Designing a nanobody against a clostridial thioredoxin

A tyrosine near the end of the target's chain is the only aromatic residue in the site considered here. It lies on a helix with two isoleucines and several positive side chains, and the site continues over a nearby strand and loop. The target is a Clostridium protein described as a thiol-disulfide isomerase and thioredoxin, or possibly one domain of it, and the binder is a nanobody of 115 residues. All structures and outcomes here come from computation, and none has been measured.

The target sequence is: MVKLNSLQEIEEYIKSNDISFLYFGNETCGVCTALLPKIIEILKRYPNIKMAYIEIDDVKLAMERYSIFTIPVILLYVEGKETIREARFISVNDVEEKLKRISTIYK

The starting nanobody is: QVQLVESGGGLVQAGGSLRLSCAASGFTVRGQLLAWYRQAPGKEREWVAAIRVSGDRTKYADSVKGRFTISRDNAKNTVYLQMNSLKPEDTAVYYCYVLAGREYWGQGTQVTVSA

Folding the sequences together gives this model.
Amino acid sequence: MVKLNSLQEIEEYIKSNDISFLYFGNETCGVCTALLPKIIEILKRYPNIKMAYIEIDDVKLAMERYSIFTIPVILLYVEGKETIREARFISVNDVEEKLKRISTIYK
Amino acid sequence: QVQLVESGGGLVQAGGSLRLSCAASGFTVRGQLLAWYRQAPGKEREWVAAIRVSGDRTKYADSVKGRFTISRDNAKNTVYLQMNSLKPEDTAVYYCYVLAGREYWGQGTQVTVSA
């Protein structure tokens, strides 16, 4: 799992991949730590979707830059554009259905 | 309020043509990932065609490549699917799909291709 540690790394990750899956959380957030393993397992099935993790306390400027007001937040970038934003009560099944549809288009 | 309204489906003989339209309201189609999906009875919904976010790149499922054309008209805020050389296996409900902060689906339009 790729961890991004700065705004520059996040921006470059988005630019260098057709589809970037960004997971914003922290290690003290129980919802974040419970959800993350399930998301990692899902992303194994979609290798054209490039997952990265952001520890928000290590990249506090990302809160303003990406409008992160709660955690966890999932942002999906497609060709440099934010196309999905999931926050707070994230359904793993709903996330996977969206990833499957988008992955198919970008194979 | 966001809406996608499909039209243009119907009954057509094999070898015929149909043009599907998907009128969008509540957001603009410009710069969005736009697609058509279809679902035949007893099958999972499958992807048919897309216009990528970059706007000029179109993609097609192998089963429809060369026969179907996806397009958009930004002034009318509408997505089209021109379907030529239709086959009975193209029979399905066709759904407009837009990815714009979330997924939006139309209610679907029936296409039936008779032998």

Numbering is sequential along each chain and follows no antibody scheme. In the starting model, the binder's framework and parts of its variable loops, the CDRs, cover the target's helix, while CDR2 reaches the loop and CDR3 meets the strand. Each round makes substitutions in the best design so far and is compared with it.

Round 1 combines Val53Trp/Leu99Gln. Val53, in CDR2, rests against the target's Val78, Glu79 and Lys81 and makes a backbone hydrogen bond to Glu79. Leu99, in CDR3, lies against the target's Thr83, Ile84 and Ile102. The pair is predicted to be strongly deleterious, and no reliable bound arrangement emerges. Added bulk at one position or added polarity at the other could be responsible.

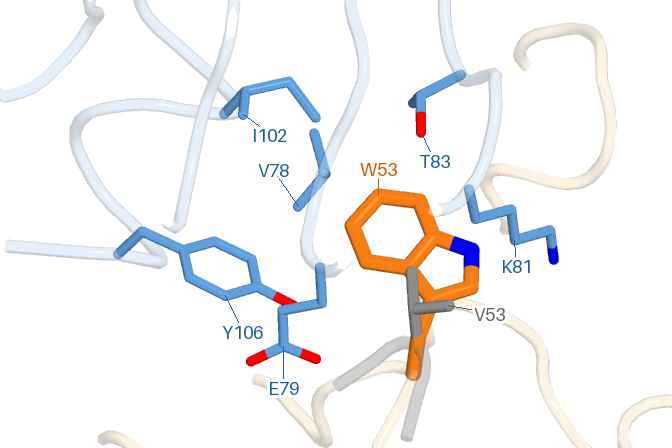
Val53Trp beside the target's Val78, Glu79 and Lys81, with the old side chain in gray, the new one in orange and target residues in blue. In every panel, a dashed line is a polar contact in that particular model; the discussion ignores those that don't recur across predictions.

Round 2 makes Arg52Leu in CDR2, where the arginine lies against the target's Glu79 and Tyr106. The variant is superior by the score and becomes the best design so far. Leucine touches only Tyr106. The arginine made no salt bridge with Glu79, so a compact hydrocarbon side chain probably suits the aromatic ring without wasting a charge.

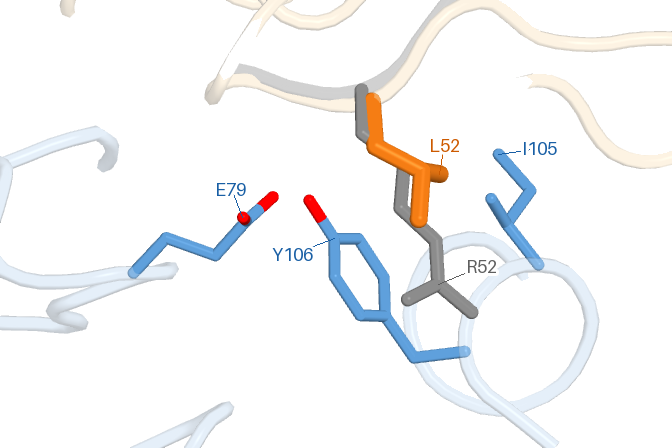
Arg52Leu with the target's Glu79, Ile105 and Tyr106.

In round 3, Tyr97Met/Leu99Gln alters two CDR3 residues. Tyr97 only grazes the target's Arg101 and Ile102, while Leu99 bridges strand and helix. The result is inferior by the score. Methionine finds no lasting contact, and glutamine keeps Thr83 but loses both isoleucines. An amide is plausibly a poor partner for those nonpolar side chains, although the methionine may share the blame.

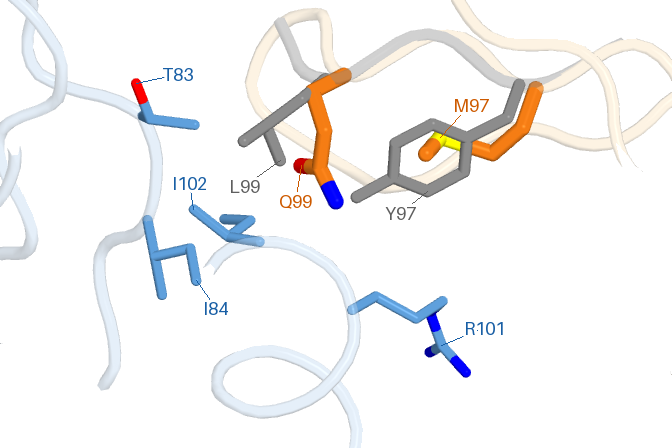
Leu99Gln/Tyr97Met among the target's Thr83, Ile84, Arg101 and Ile102.

Round 4 tries Leu52Met/Lys59Val in CDR2. Leu52 sits on the target's Tyr106, and Lys59 hydrogen bonds to the backbone of the target's terminal Lys107. The prediction is deleterious. Methionine reaches Ile105 as well as Tyr106, but valine cannot make the side-chain hydrogen bond and only brushes Ile105. That lost bond may outweigh the wider packing.

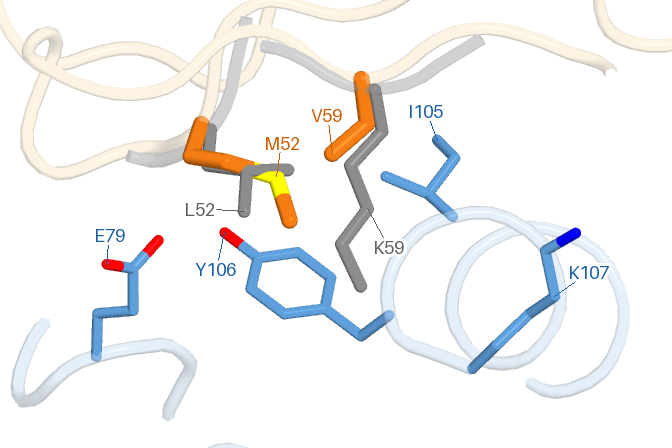
Leu52Met/Lys59Val near the target's Ile105, Tyr106 and Lys107.

Round 5 turns to CDR1 with Leu33Lys. The leucine nestles against the target's Ile105 and Tyr106. By the score, this variant is far inferior, and the model cannot place it with confidence. The likely cause is a charge pushed into a hydrophobic patch, where it would give up water without gaining a partner.

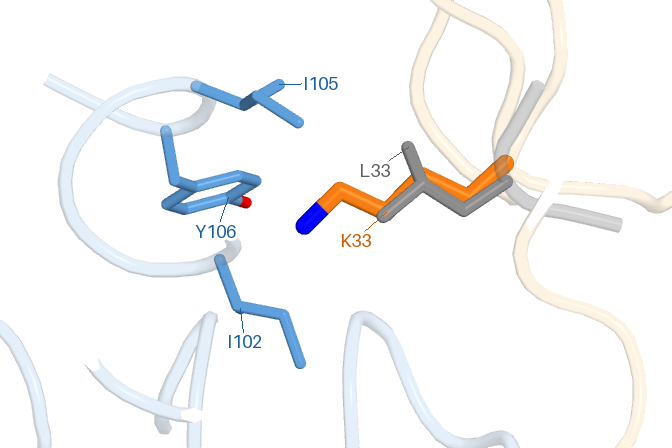
Leu33Lys facing the target's Ile102, Ile105 and Tyr106.

Ser54Arg, in round 6, replaces a CDR2 serine that now makes only faint contact with the target's Glu79. It is predicted to be neutral and is not kept. Arginine lies along the glutamate without forming a salt bridge, so having opposite charges nearby seems to add little here.

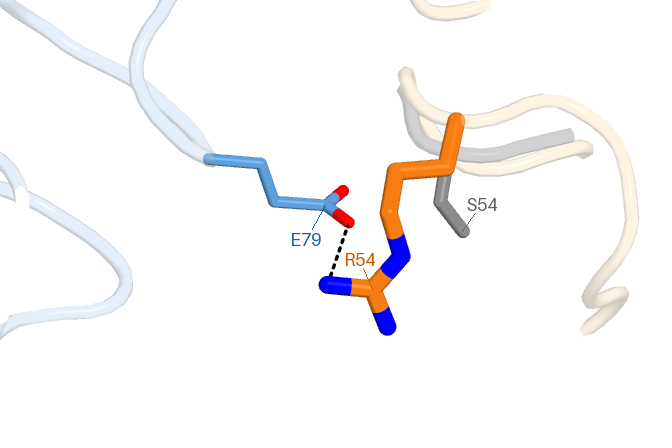
Ser54Arg next to the target's Glu79.

Round 7 pairs Leu52Ala/Tyr97Leu, changing the binder's contact with the target's Tyr106 and its light touch on Arg101 and Ile102. The combination is inferior by the score. Alanine still meets Tyr106, Leu97 grazes Arg101, and the binder's Lys59 trades its bond to Lys107 for packing on Ile105. A methyl group presumably covers the ring less well than leucine does, but the two substitutions cannot be separated.

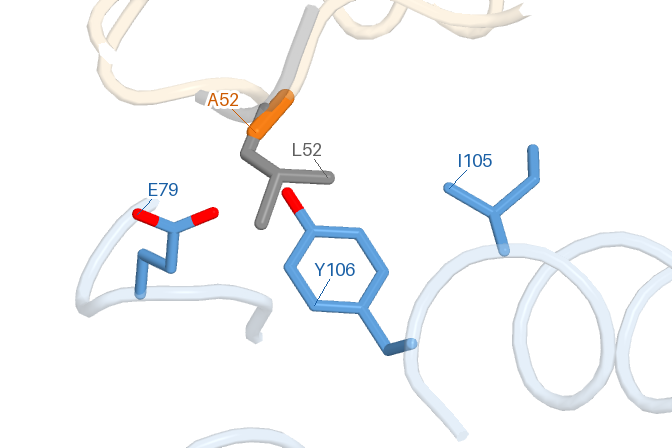
Leu52Ala with the target's Glu79, Ile105 and Tyr106.

Round 8 brings Val53Ser/Lys59Phe. Val53 contacts the target's Val78, Glu79 and Lys81, with backbone bonds to Glu79 and now Tyr106, while Lys59 holds the backbone of Lys107. A strongly deleterious effect is predicted, with no dependable model of the complex. Serine offers less nonpolar surface and phenylalanine cannot donate the lysine's hydrogen bond, so either may contribute.

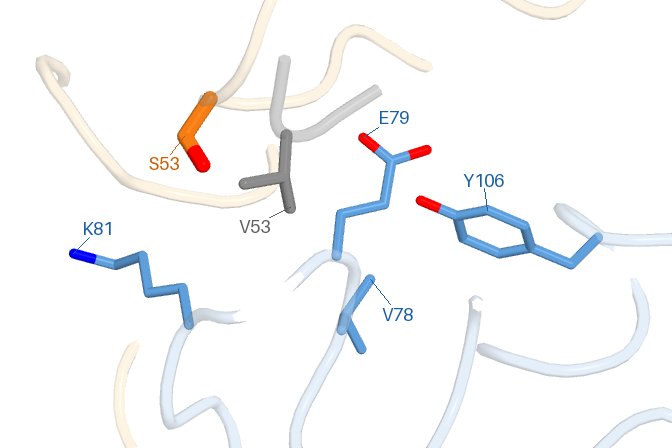
Val53Ser beside the target's Val78, Glu79, Lys81 and Tyr106.

Round 9 tests Arg57Asn, at a CDR2 residue that scarcely reaches the target's Asp18 and Glu79. The score is essentially unchanged, and arginine stays. Asparagine makes no consistent contact, and a few hydrogen bonds come and go elsewhere. This position appears to be peripheral.

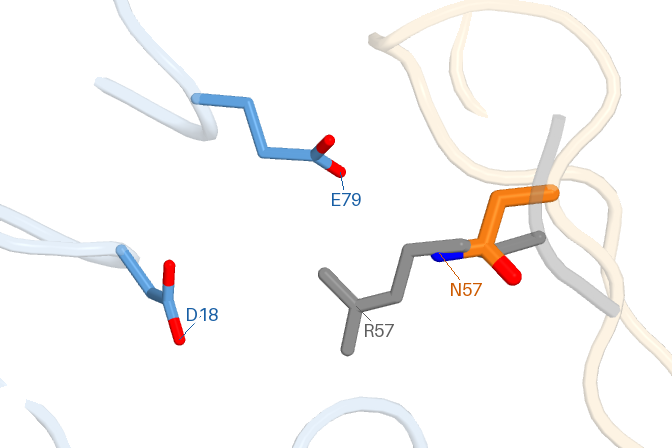
Arg57Asn with the target's Asp18 and Glu79.

Round 10 makes Gly31Tyr/Leu52Glu. Gly31, in CDR1, forms a backbone hydrogen bond to the target's Lys81, and Leu52 covers Tyr106. The design is far inferior by the score. Tyr31 keeps the bond and adds packing on Lys81. Glu52 still touches Tyr106 but comes close to the target's Glu79, and the binder's Lys59 loses its bond to Lys107. Repulsion between the glutamates is the likeliest explanation, though the tyrosine is not tested alone.

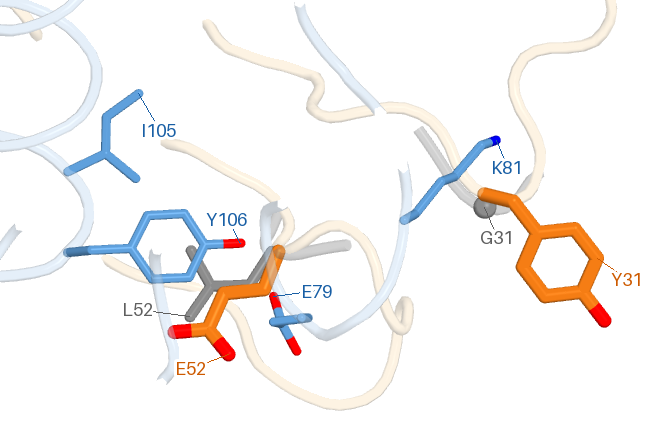
Leu52Glu/Gly31Tyr near the target's Glu79, Lys81, Ile105 and Tyr106.

In round 11, Gln32Tyr/Val53Trp replaces a CDR1 glutamine that hydrogen bonds to the target's Lys81, together with the valine beside Val78, Glu79 and Lys81. This is predicted to be deleterious. Tyr32 hardly meets Lys81, and tryptophan keeps the valine's packing partners but loses its backbone bonds. The binder's Leu33 and Leu52 both come away from Tyr106, which suggests that the larger rings shift the loops.

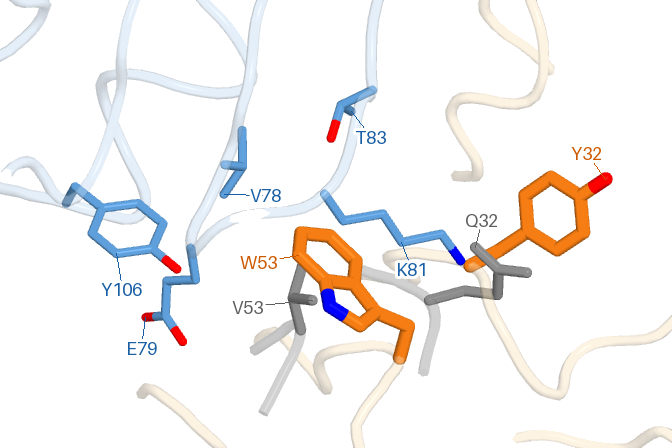
Val53Trp/Gln32Tyr around the target's Val78, Glu79, Lys81 and Tyr106.

Round 12 makes Leu99Arg alone, at the leucine that contacts the target's Thr83, Ile84 and Ile102. The variant scores as far inferior and yields no trustworthy complex. A long, charged side chain probably fits badly against the isoleucines, and the target's nearby Lys98 may repel it.

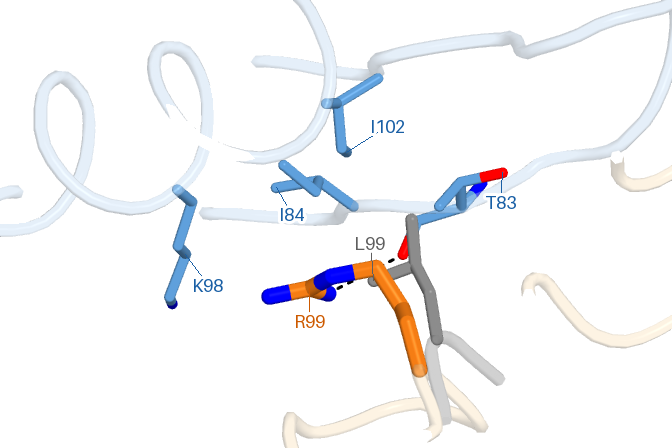
Leu99Arg among the target's Thr83, Ile84, Lys98 and Ile102.

Val53Ile, in round 13, adds one carbon to the residue lying against the target's Val78, Glu79 and Lys81. It is predicted to be beneficial and joins Leu52 in the best design so far. Isoleucine keeps those partners and the backbone bond to Glu79, though not the one to Tyr106. New hydrogen bonds join the binder's Tyr37 to the target's Arg101 backbone, and the binder's Arg102 backbone to that of Thr83. Isoleucine likely fills the space better while preserving valine's branched shape.

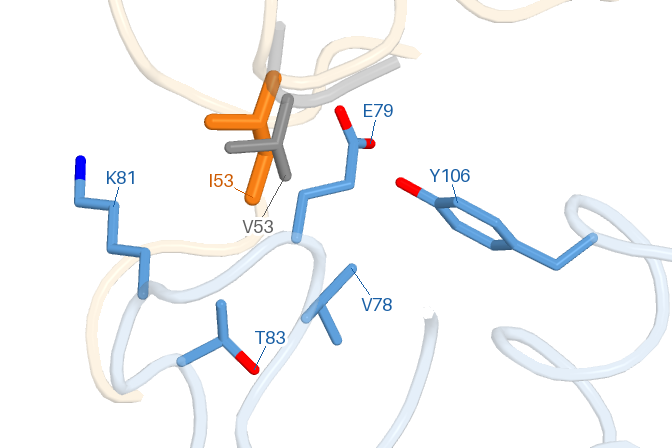
Val53Ile with the target's Val78, Glu79, Lys81 and Thr83.

Round 14 tries Ile53Pro, at a residue that both packs on the target and bonds to Glu79 through its backbone. The predicted effect is strongly deleterious. Proline keeps Val78 and Lys81 but loses Glu79, while the binder's Gln32 lets go of Lys81 and its Leu33 leaves Tyr106. Proline has no amide hydrogen to donate and restricts the backbone, so it probably removes an anchor and distorts the loop.

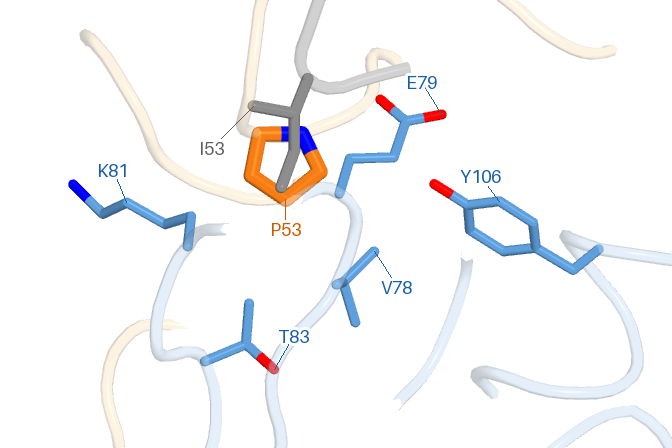
Ile53Pro beside the target's Val78, Glu79 and Lys81.

Round 15 makes Gly31Asn, where the glycine's backbone bonds to the target's Lys81. The prediction is neutral, and glycine is retained. Asparagine makes the same bond and adds nothing, as one might expect of a contact that needs no side chain.

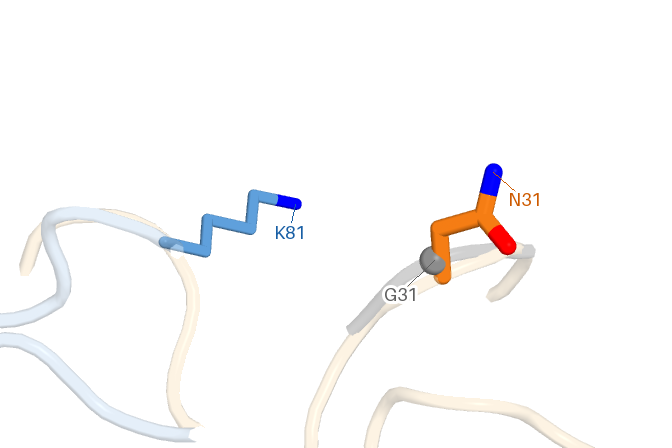
Gly31Asn next to the target's Lys81.

Round 16 places Leu99Tyr at the contact with the target's Thr83, Ile84 and Ile102. By the score it is greatly inferior. Tyrosine packs on Thr83 and Ile84 and hydrogen bonds to the Thr83 backbone, but loses Ile102. The two bonds gained in round 13 disappear, as does a salt bridge from the binder's Glu44 to the target's Lys100, although its Arg57 gains one with Asp18. Like glutamine, tyrosine misses Ile102, suggesting that this space favors leucine's shape and nonpolar tip.

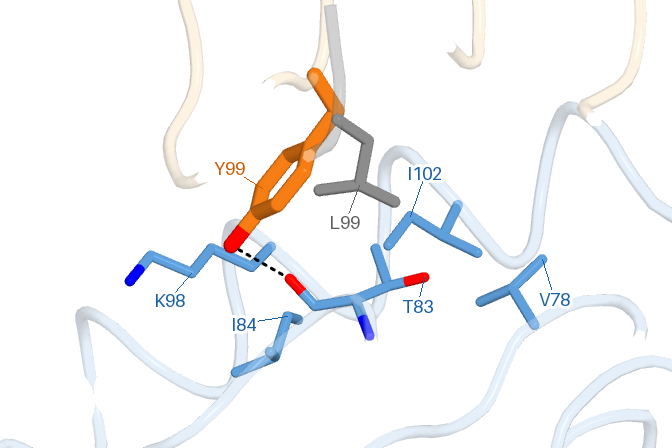
Leu99Tyr among the target's Thr83, Ile84, Lys98 and Ile102.

Round 17 combines Ser54Lys/Gly101His. The backbone of Ser54 now bonds to the target's Glu79, and Gly101, in CDR3, pairs backbone to backbone with Thr83. The design is superior by the score, and both substitutions carry forward. Lysine keeps the bond and adds packing on Glu79, whereas histidine gives up the pairing and only skims Glu82, Thr83 and Ile84. The binder's Leu99 leaves Ile84 and gains a backbone bond to Lys81, while Gly31 loses its own. These exchanges do not clearly explain the gain, and neither substitution can take sole credit.

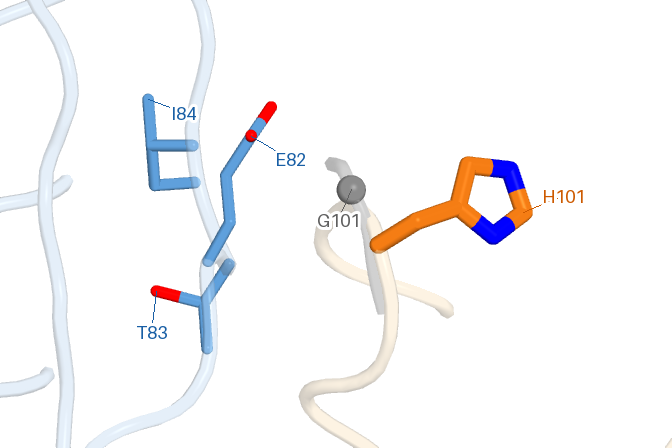
Gly101His along the target's Glu82, Thr83 and Ile84.

Round 18 makes Ile53His, again at the contact with the target's Val78, Glu79 and Lys81. It is predicted to be highly deleterious. Histidine keeps all three partners and the backbone bond, but the binder's Ala50 leaves Ile105, and the backbone bonds from its Leu99 and Arg102 are lost. A flat, polar ring may seat the nanobody differently, even though the local contacts look alike.

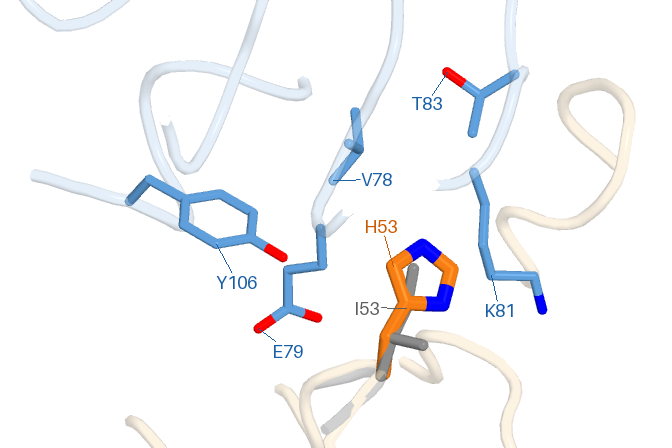
Ile53His beside the target's Val78, Glu79, Lys81 and Thr83.

The best design overall is that of round 17, carrying Arg52Leu/Val53Ile/Ser54Lys/Gly101His. It is far superior to the start by the score, and its interface is modelled with confidence.

Its sequence is: QVQLVESGGGLVQAGGSLRLSCAASGFTVRGQLLAWYRQAPGKEREWVAAILIKGDRTKYADSVKGRFTISRDNAKNTVYLQMNSLKPEDTAVYYCYVLAHREYWGQGTQVTVSA

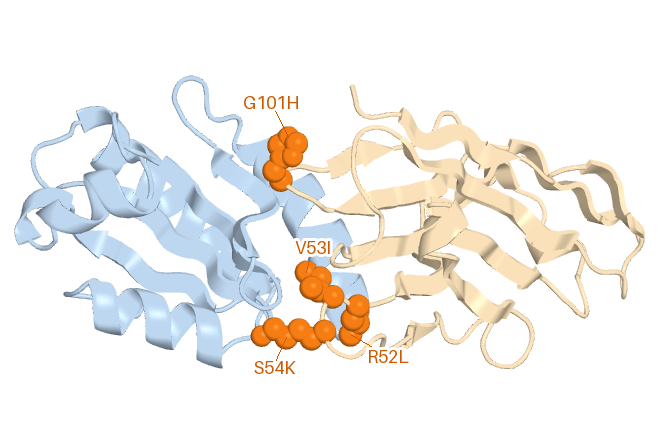
The whole final complex, with the target in pale blue, the binder in pale orange and the side chains that differ from the start as orange spheres.

The predictions favor a nonpolar cover for the target's Ile105 and Tyr106, supplied by the binder's Leu33 and Leu52 with Trp47 and Ala50. They favor a branched aliphatic residue at binder position 53, with isoleucine the best tried and its backbone free to bond to Glu79. At binder position 99 they favor leucine, spanning the target's Thr83 and Ile102. Lys54 and His101 are supported only as a pair, and binder positions 31 and 57 tolerate asparagine without gain.

Polar contacts surround this core. The binder's Gln32 and Lys59 bond to the target's Lys81 and terminal backbone, respectively, and seem worth keeping, though neither is changed alone. Its Glu44 and Glu103 pair with the target's Lys100 and Arg101, and its Tyr37 and Trp105 lie against Arg101, but these are never varied. The predictions argue against positive charge at binder positions 33 and 99, a ring at 53 or 99 and, less directly, a negative charge at 52 beside the target's Glu79.